# Reshaping a minibinder for FluMu protein gp41

The target is the Mu-like prophage FluMu protein gp41 from Luteibacter yeojuensis. Its binding site combines helical surface, carrying both hydrophobic and polar side chains, with a neighbouring loop.

Target sequence: MNMEATKLDMEITGQLAVGLPHNGMRHREFVLRAALAGDTIGAQLAYPDGPYSLIAVDQLRRQLVRVGTIPLEQITTDYLSRELLDLDYKVIQAAERRLEKKLMQASAESSTGDASNTSSSVTATD

The starting design, a 63-residue minibinder that meets the site with two helices: MTLKEAEEEQIRKSRKLRRLLEANAGDPEKVERISQEYASLLLKSFAKMKRASEEEAAEAENQ

Predicted structure:
Amino acid sequence: MNMEATKLDMEITGQLAVGLPHNGMRHREFVLRAALAGDTIGAQLAYPDGPYSLIAVDQLRRQLVRVGTIPLEQITTDYLSRELLDLDYKVIQAAERRLEKKLMQASAESSTGDASNTSSSVTATD
Amino acid sequence: MTLKEAEEEQIRKSRKLRRLLEANAGDPEKVERISQEYASLLLKSFAKMKRASEEEAAEAENQ
């Protein structure tokens, strides 16, 4: 068991409103990890002439750890562009904002180096 | 700044840096420096485009 991973949880779970179609099902549960600088840079290198919407979808693809039981290699930028409803893209954006706030709060609580009564009240679900 | 303006700025600046990389392909130290500048540009321009996109979405919702 990797106990160090519990100090800074870099992932969040959520549920799409409609979901992504795969094998006759709509998959709604997703896990999103925090954006790395490499994700942002990589997405723009992949689409150097844009548009921003395509860059954003490619960055999202890089951050998705899981959507239901869909094999990760099938969750491509092209697949998301065809199948991810705009309302569900907004759901993922909201999850990303919650993850960012969680990380910033956890970082602020540990930045003094002497916060011994750290609260673990951060919610990891939608 | 509008999303379109942020996109146009990113494309213009990216093309300039790509041309500099091509012009200096034979100089590894210049390629390294220009590549770092390009990475920095990409981080800044994505933040601008994202902010502009979010502002436009918020404005449409308040219409």

None of these binders has been made or assayed, so every structure and every effect on binding is a computed prediction. Each round applies replacements to the parent, meaning the best design so far, and is judged against it. Replaced residues always belong to the binder.

Round 1. Ser53, in the binder's second helix, rests against the target's Tyr52. What happens if we change Ser53 to Val? Prediction: The variant ranks lower, and the parent stays. No reliable bound arrangement emerges, so contacts cannot explain the result, though valine branches close to the backbone and may sit poorly in this stretch of helix.

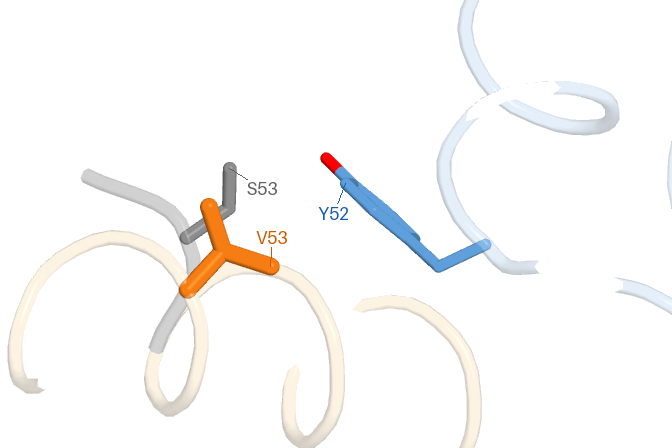
Ser53 to Val beside target Tyr52, with the old side chain in gray, the new one in orange and the target in blue. The close-ups each come from a single predicted structure, whose polar contacts are dashed; the text counts only contacts that most of the models share.

Round 2. Ile11, in the first helix, touches target Asp49, while Met49, in the second, lies against target Tyr52. How do Ile11 to Arg and Met49 to Leu fare together? Prediction: The pair is predicted to bind worse and is dropped. Arginine near aspartate suggests a salt bridge, but the binder's placement is too uncertain to show one, and either replacement could be responsible.

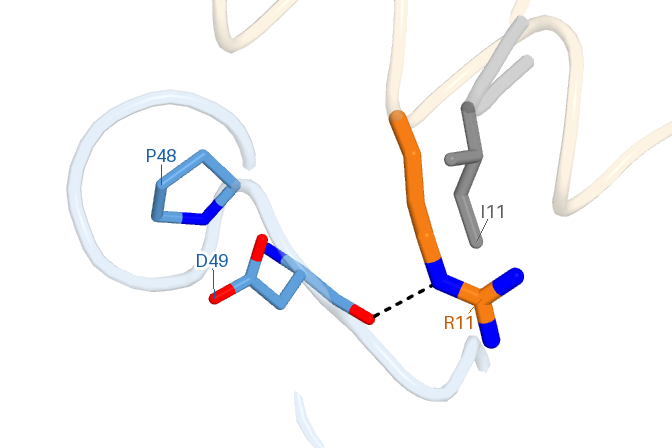
Ile11 to Arg, with target Pro48 and Asp49.

Round 3. Phe46, in the second helix, nestles among the target's Thr40, Gln44, Tyr52, Ile55 and Gln59, and Ser53 touches the same tyrosine. What follows from Phe46 to His with Ser53 to Ala? Prediction: The modelled interface deteriorates, and the parent stands. His46 hydrogen-bonds to target Gln59 but loses Ile55, while Ala53 still meets the tyrosine. Contacts shift elsewhere too, including the loss of a salt bridge from binder Lys50 to target Glu100. A polar ring may suit this partly hydrophobic spot less well, although the two replacements cannot be separated.

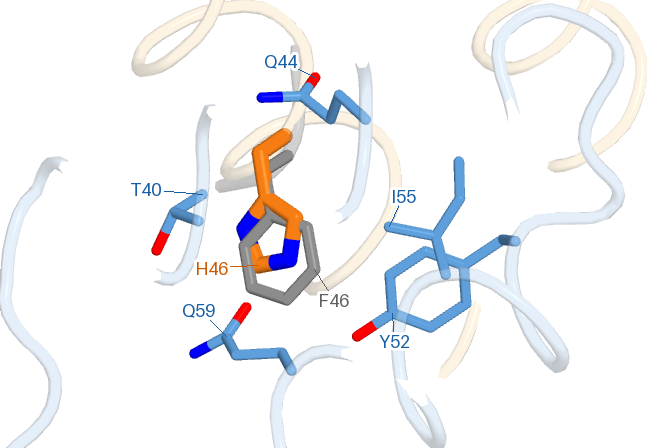
Phe46 to His among target Thr40, Gln44, Tyr52, Ile55 and Gln59.

Round 4. What about Phe46 to Ile alone, exchanging the ring that spans target Thr40, Gln44, Tyr52, Ile55 and Gln59 for a branched hydrocarbon? Prediction: Predicted binding is far weaker, so Phe46 remains. The variant finds no dependable position on the target. Hydrophobic character alone seems insufficient here, and the ring's reach and flat shape probably matter.

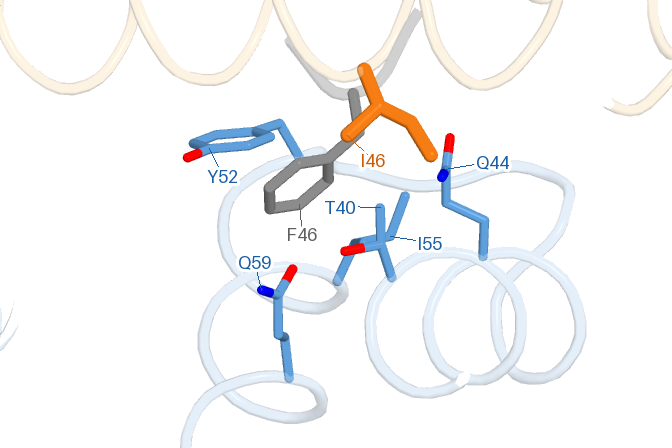
Phe46 to Ile, laid onto the parent's pose, with target Thr40, Gln44, Tyr52, Ile55 and Gln59.

Round 5. Met49 lays a long, flexible side chain against target Tyr52. What does Met49 to Ser do? Prediction: This replacement is predicted to diminish binding and is discarded. The bound geometry is uncertain, but short, polar serine plausibly leaves bare some of the aromatic surface that methionine covers.

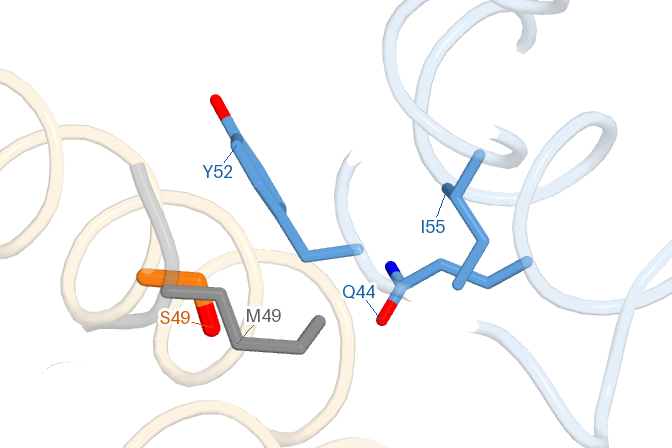
Met49 to Ser, with target Gln44, Tyr52 and Ile55.

Round 6. Lys30, in the second helix, has no lasting contact with the target. What should we expect from Lys30 to Ala? Prediction: The ranking is essentially unchanged, and the parent is retained. Alanine also stays clear of the target, which probably explains why losing this charge matters so little.

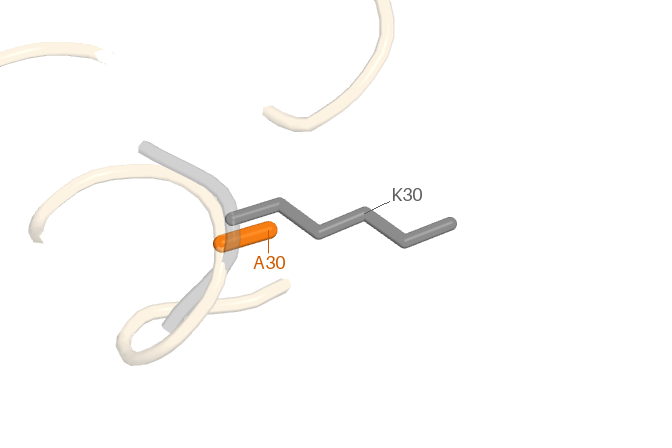
Lys30 to Ala, with no target residue near enough to draw.

Round 7. Glu7, in the first helix, leans on target Tyr52 and hydrogen-bonds to its backbone. What comes of reversing the charge with Glu7 to Arg? Prediction: The modelled interface improves, and this variant becomes the parent. Arg7 hydrogen-bonds to the backbone of target Tyr47, Pro48 and Gly50. Arginine is a long hydrogen-bond donor well suited to backbone carbonyls, which may outweigh the contacts lost between binder Ile11 and target Asp49, and between binder Lys50 and target Tyr52 and Glu100.

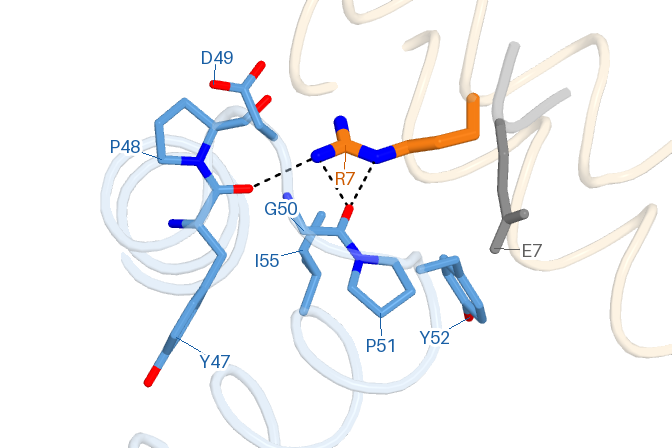
Glu7 to Arg, with target Tyr47, Pro48, Gly50 and Tyr52 among the residues drawn.

Round 8. Leu43, in the second helix, fits against the target's Ala37, Thr40 and Ile41. How does that patch receive Leu43 to Tyr? Prediction: The design ranks far lower, and leucine is kept. Tyr43 still touches target Ala37 and Thr40 but no longer Ile41. The rigid, bulkier ring apparently follows this helical surface less closely than leucine does.

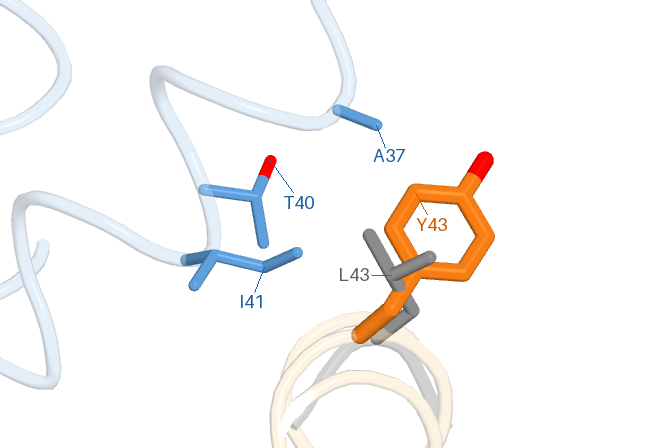
Leu43 to Tyr, with target Ala37, Thr40 and Ile41.

Round 9. Glu8, in the first helix, makes no consistent contact with the target. What is the effect of Glu8 to Asp, the same charge on a shorter side chain? Prediction: The variant is predicted to bind much worse and is set aside. It cannot be placed with confidence, and no lost contact at this position accounts for that. Aspartate favors helices less than glutamate does, which might matter in this particular parent.

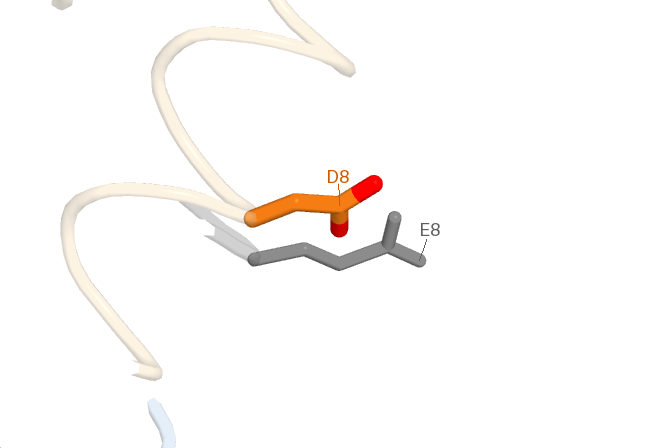
Glu8 to Asp, with no target residue within drawing range.

Round 10. Arg7 bonds to the backbone of target Tyr47, Pro48 and Gly50, and Gln10, a helical turn away, hydrogen-bonds to target Gln44. Where do Arg7 to Glu and Gln10 to Asn take us? Prediction: Predicted binding is stronger, and both replacements enter the parent. Glu7 regains its backbone bond to target Tyr52 and lies against that residue and Pro51, while Asn10 keeps the bond to target Gln44. Binder Ile11, Ser14 and Leu17 pick up target Asp49, Pro48 and Leu45, respectively, as binder Tyr38 and Leu42 release that leucine. Only Asn10 now differs from the starting design, so it accounts for the gain over the start, perhaps because a shorter amide draws the first helix closer.

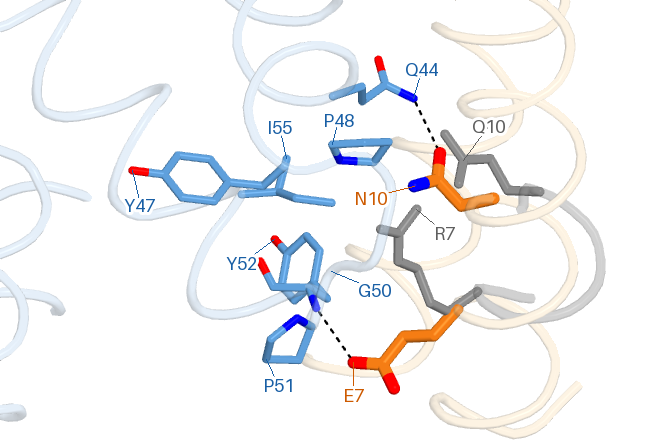
Arg7 to Glu and Gln10 to Asn, with target residues including Gln44, Pro48, Pro51 and Tyr52.

Round 11. Ile11 touches target Asp49, and Phe46 sits amid target Thr40, Gln44, Tyr52, Ile55 and Gln59. What results from Ile11 to Leu plus Phe46 to Gln? Prediction: The modelled interface deteriorates sharply, and neither is adopted. There is no trustworthy complex to inspect. Given round 4, losing the ring is the likelier cause, but the leucine may contribute.

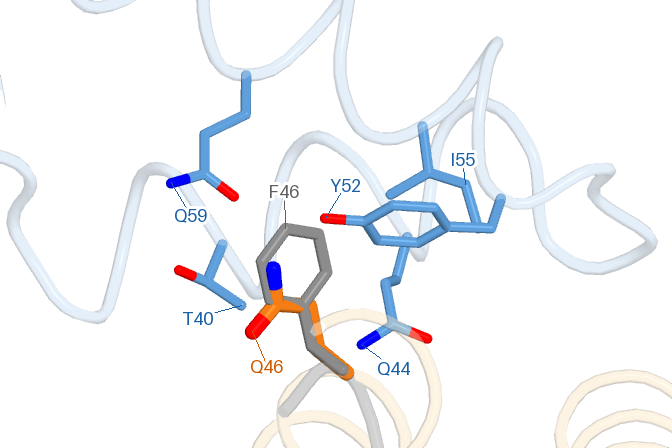
Phe46 to Gln, with target Thr40, Gln44, Tyr52, Ile55 and Gln59.

Round 12. Ile11 still meets target Asp49, whereas Ser35, in the second helix, has no regular partner on the target. How about Ile11 to Val with Ser35 to Thr? Prediction: Together they are predicted to boost binding, and both are carried forward. Val11 keeps the contact with target Asp49, and Thr35 remains off the interface. The contacts therefore leave the gain unexplained, and neither replacement can claim it alone.

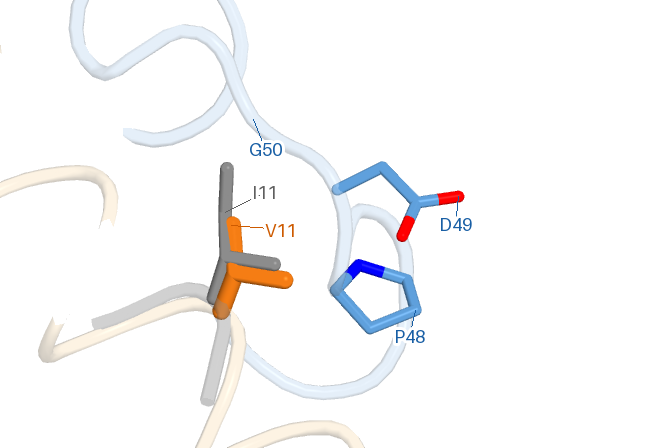
Ile11 to Val beside target Pro48, Asp49 and Gly50.

Round 13. In this parent, Phe46 again contacts target Thr40, Gln44, Tyr52, Ile55 and Gln59. What does Phe46 to Val bring? Prediction: The variant ranks much lower, leaving the parent in place. Val46 reaches only target Thr40 and Gln44. It seems too short to fill the space, and a new contact between binder Leu21 and target Leu45 does not compensate.

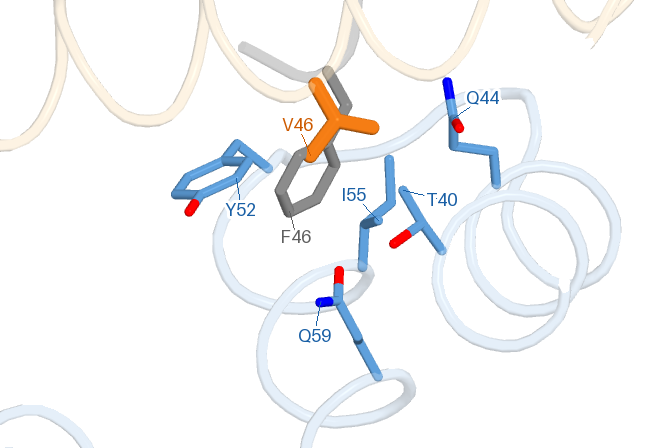
Phe46 to Val among target Thr40, Gln44, Tyr52, Ile55 and Gln59.

Round 14. Neither Glu8 nor the second helix's Ile34 steadily touches the target. What happens when Glu8 to Asp accompanies Ile34 to Leu? Prediction: Predicted binding holds about level, and the parent stays. Both new residues remain off the interface, while binder Arg18 gains a hydrogen bond to the backbone of target Leu45. The contrast with round 9 suggests that aspartate's cost depends on context, whether that is Leu34 or the intervening changes to the parent.

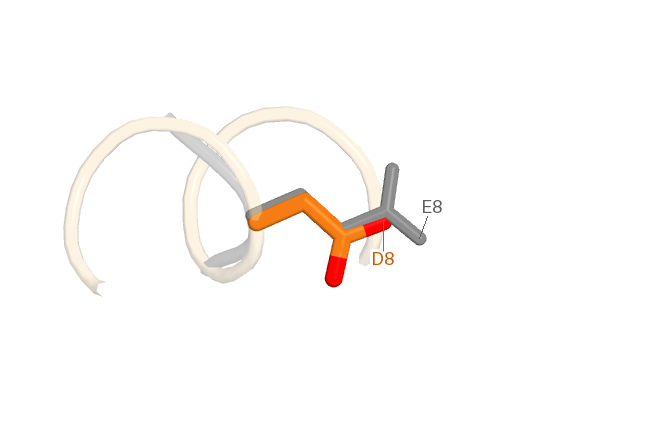
Glu8 to Asp, with no target residue close enough to appear.

Round 15. Glu32 and Glu59 lie in the second helix without persistent target contacts. What do two charge reversals, Glu32 to Arg and Glu59 to Arg, produce? Prediction: The design ranks about the same and is not taken up. Neither arginine engages the target, which suggests that charge at these positions has little bearing on the interface.

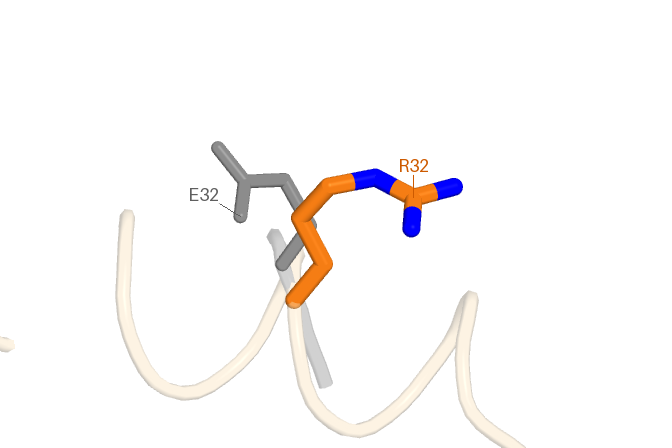
Glu32 to Arg, with no target residue near enough to show.

Round 16. Leu3, early in the first helix, touches target Tyr52, and Leu43 covers target Ala37, Thr40 and Ile41. How do Leu3 to Phe and Leu43 to Lys play out? Prediction: The pair is predicted to diminish binding greatly, so both leucines stay. No convincing bound position is found. Placing lysine's charge on a largely nonpolar patch is a plausible cause, though the bulkier Phe3 cannot be excluded.

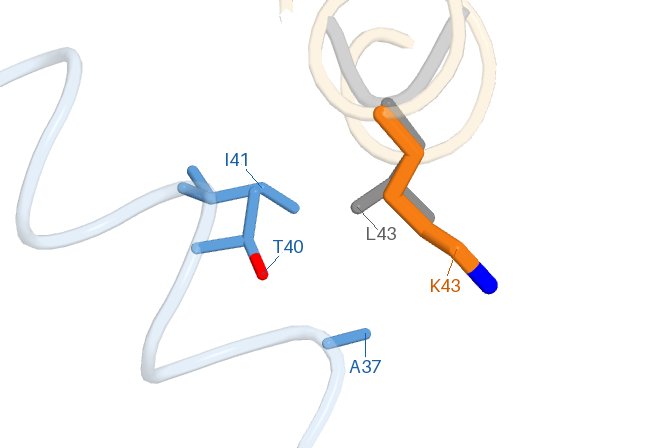
Leu43 to Lys, laid onto the parent's pose, with target Ala37, Thr40 and Ile41.

Round 17. What does Glu59 to Arg do by itself, at a position with no steady hold on the target? Prediction: There is no appreciable change in predicted binding, and the parent continues. Arg59 finds no stable partner either, so round 15 probably does not conceal two large, opposing effects.

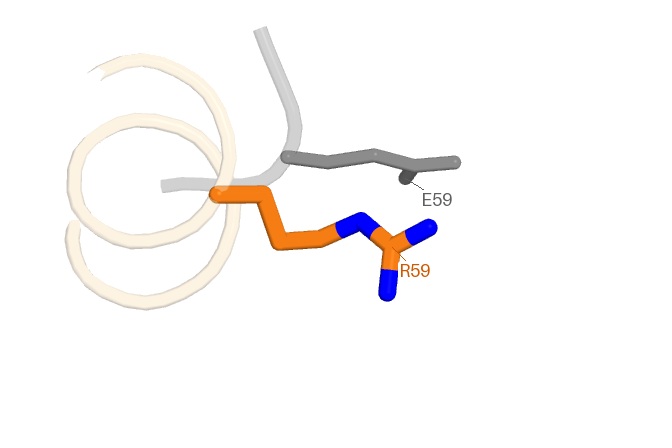
Glu59 to Arg, with the target too distant to draw.

Round 18. Lys50 and Ser53, both in the second helix, flank target Tyr52. What follows from Lys50 to Arg with Ser53 to Glu? Prediction: The variant ranks roughly alongside the parent, which is kept. Both new residues still touch the tyrosine. Arg50 forms a salt bridge with target Glu100 but also presses against the like-charged target Arg97, so attraction and repulsion may cancel.

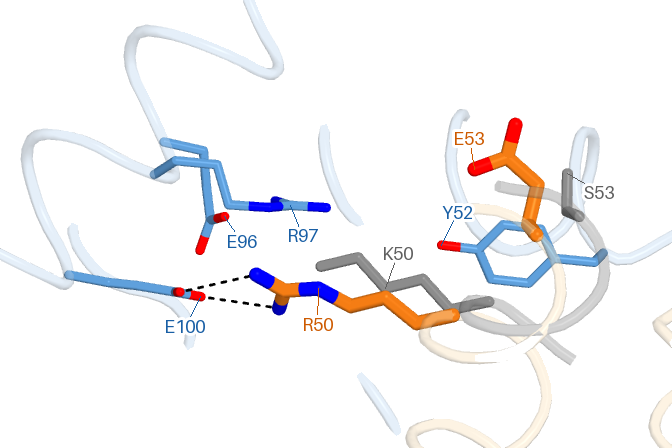
Lys50 to Arg and Ser53 to Glu, with target Tyr52, Glu96, Arg97 and Glu100.

Round 19. Leu42, in the second helix, contacts target Ile41 and Gln44, with its backbone hydrogen-bonded to the latter, and Met49 rests on target Tyr52. What of Leu42 to Val with Met49 to Glu? Prediction: The design is predicted to bind far worse, and the parent stands. Its placement is unresolved. Valine has less reach than leucine, and glutamate brings a charge to an aromatic surface, so either or both could be at fault.

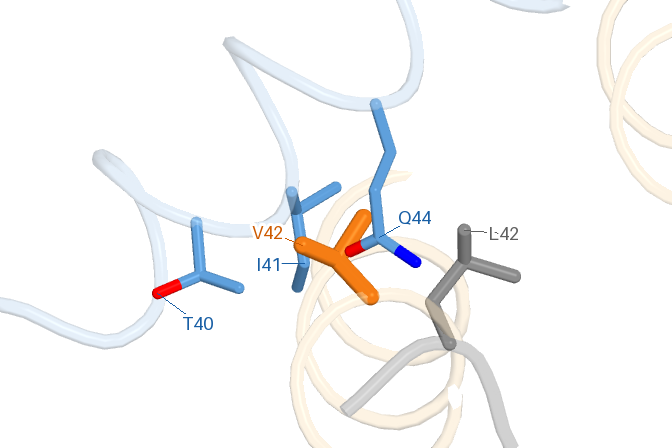
Leu42 to Val, laid onto the parent's pose, with target Thr40, Ile41 and Gln44.

The best design overall is the parent from round 12. It carries Gln10 to Asn, Ile11 to Val and Ser35 to Thr, ranks far higher than the start, and has a confidently predicted interface.

Final sequence: MTLKEAEEENVRKSRKLRRLLEANAGDPEKVERITQEYASLLLKSFAKMKRASEEEAAEAENQ

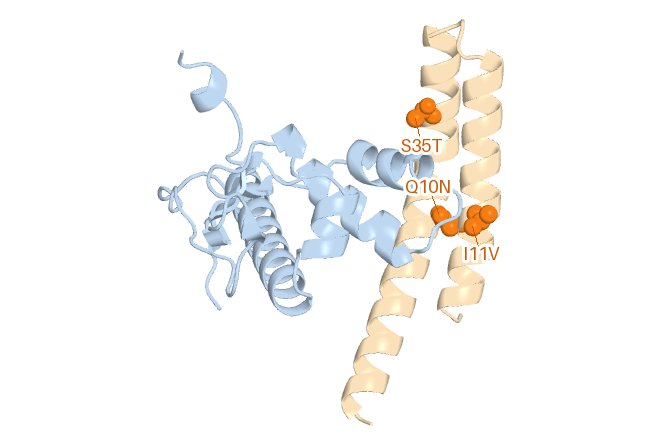
The whole final complex, with the target in pale blue, the binder in pale orange and side chains that differ from the start as orange spheres.

So what does this target want from a binder? The predictions favor a hydrophobic face on the second helix, centred on the aromatic ring of Phe46 among target Thr40, Gln44, Tyr52, Ile55 and Gln59. Beside it, they favor leucine at binder position 43 over target Ala37, Thr40 and Ile41, and a long, nonpolar methionine at 49 against target Tyr52. Binder Leu3 and Leu42 extend this packing, although neither is varied alone.

On the first helix, the predictions favor the short amide of Asn10 bonding to target Gln44, together with a side chain at position 7 that can hydrogen-bond to the target's backbone, glutamate in the final design. Binder Val11, favored jointly with Thr35, touches target Asp49. Salt bridges join binder Arg15 to that aspartate and binder Glu61 to target Lys90.

The predictions argue against smaller or polar side chains at binder position 46, tyrosine and probably lysine at 43, serine at 49 and valine at 53. Charge changes at 30, 32 and 59 appear neutral, but aspartate at 8 shows that even a residue off the interface can weaken predicted binding in some parents.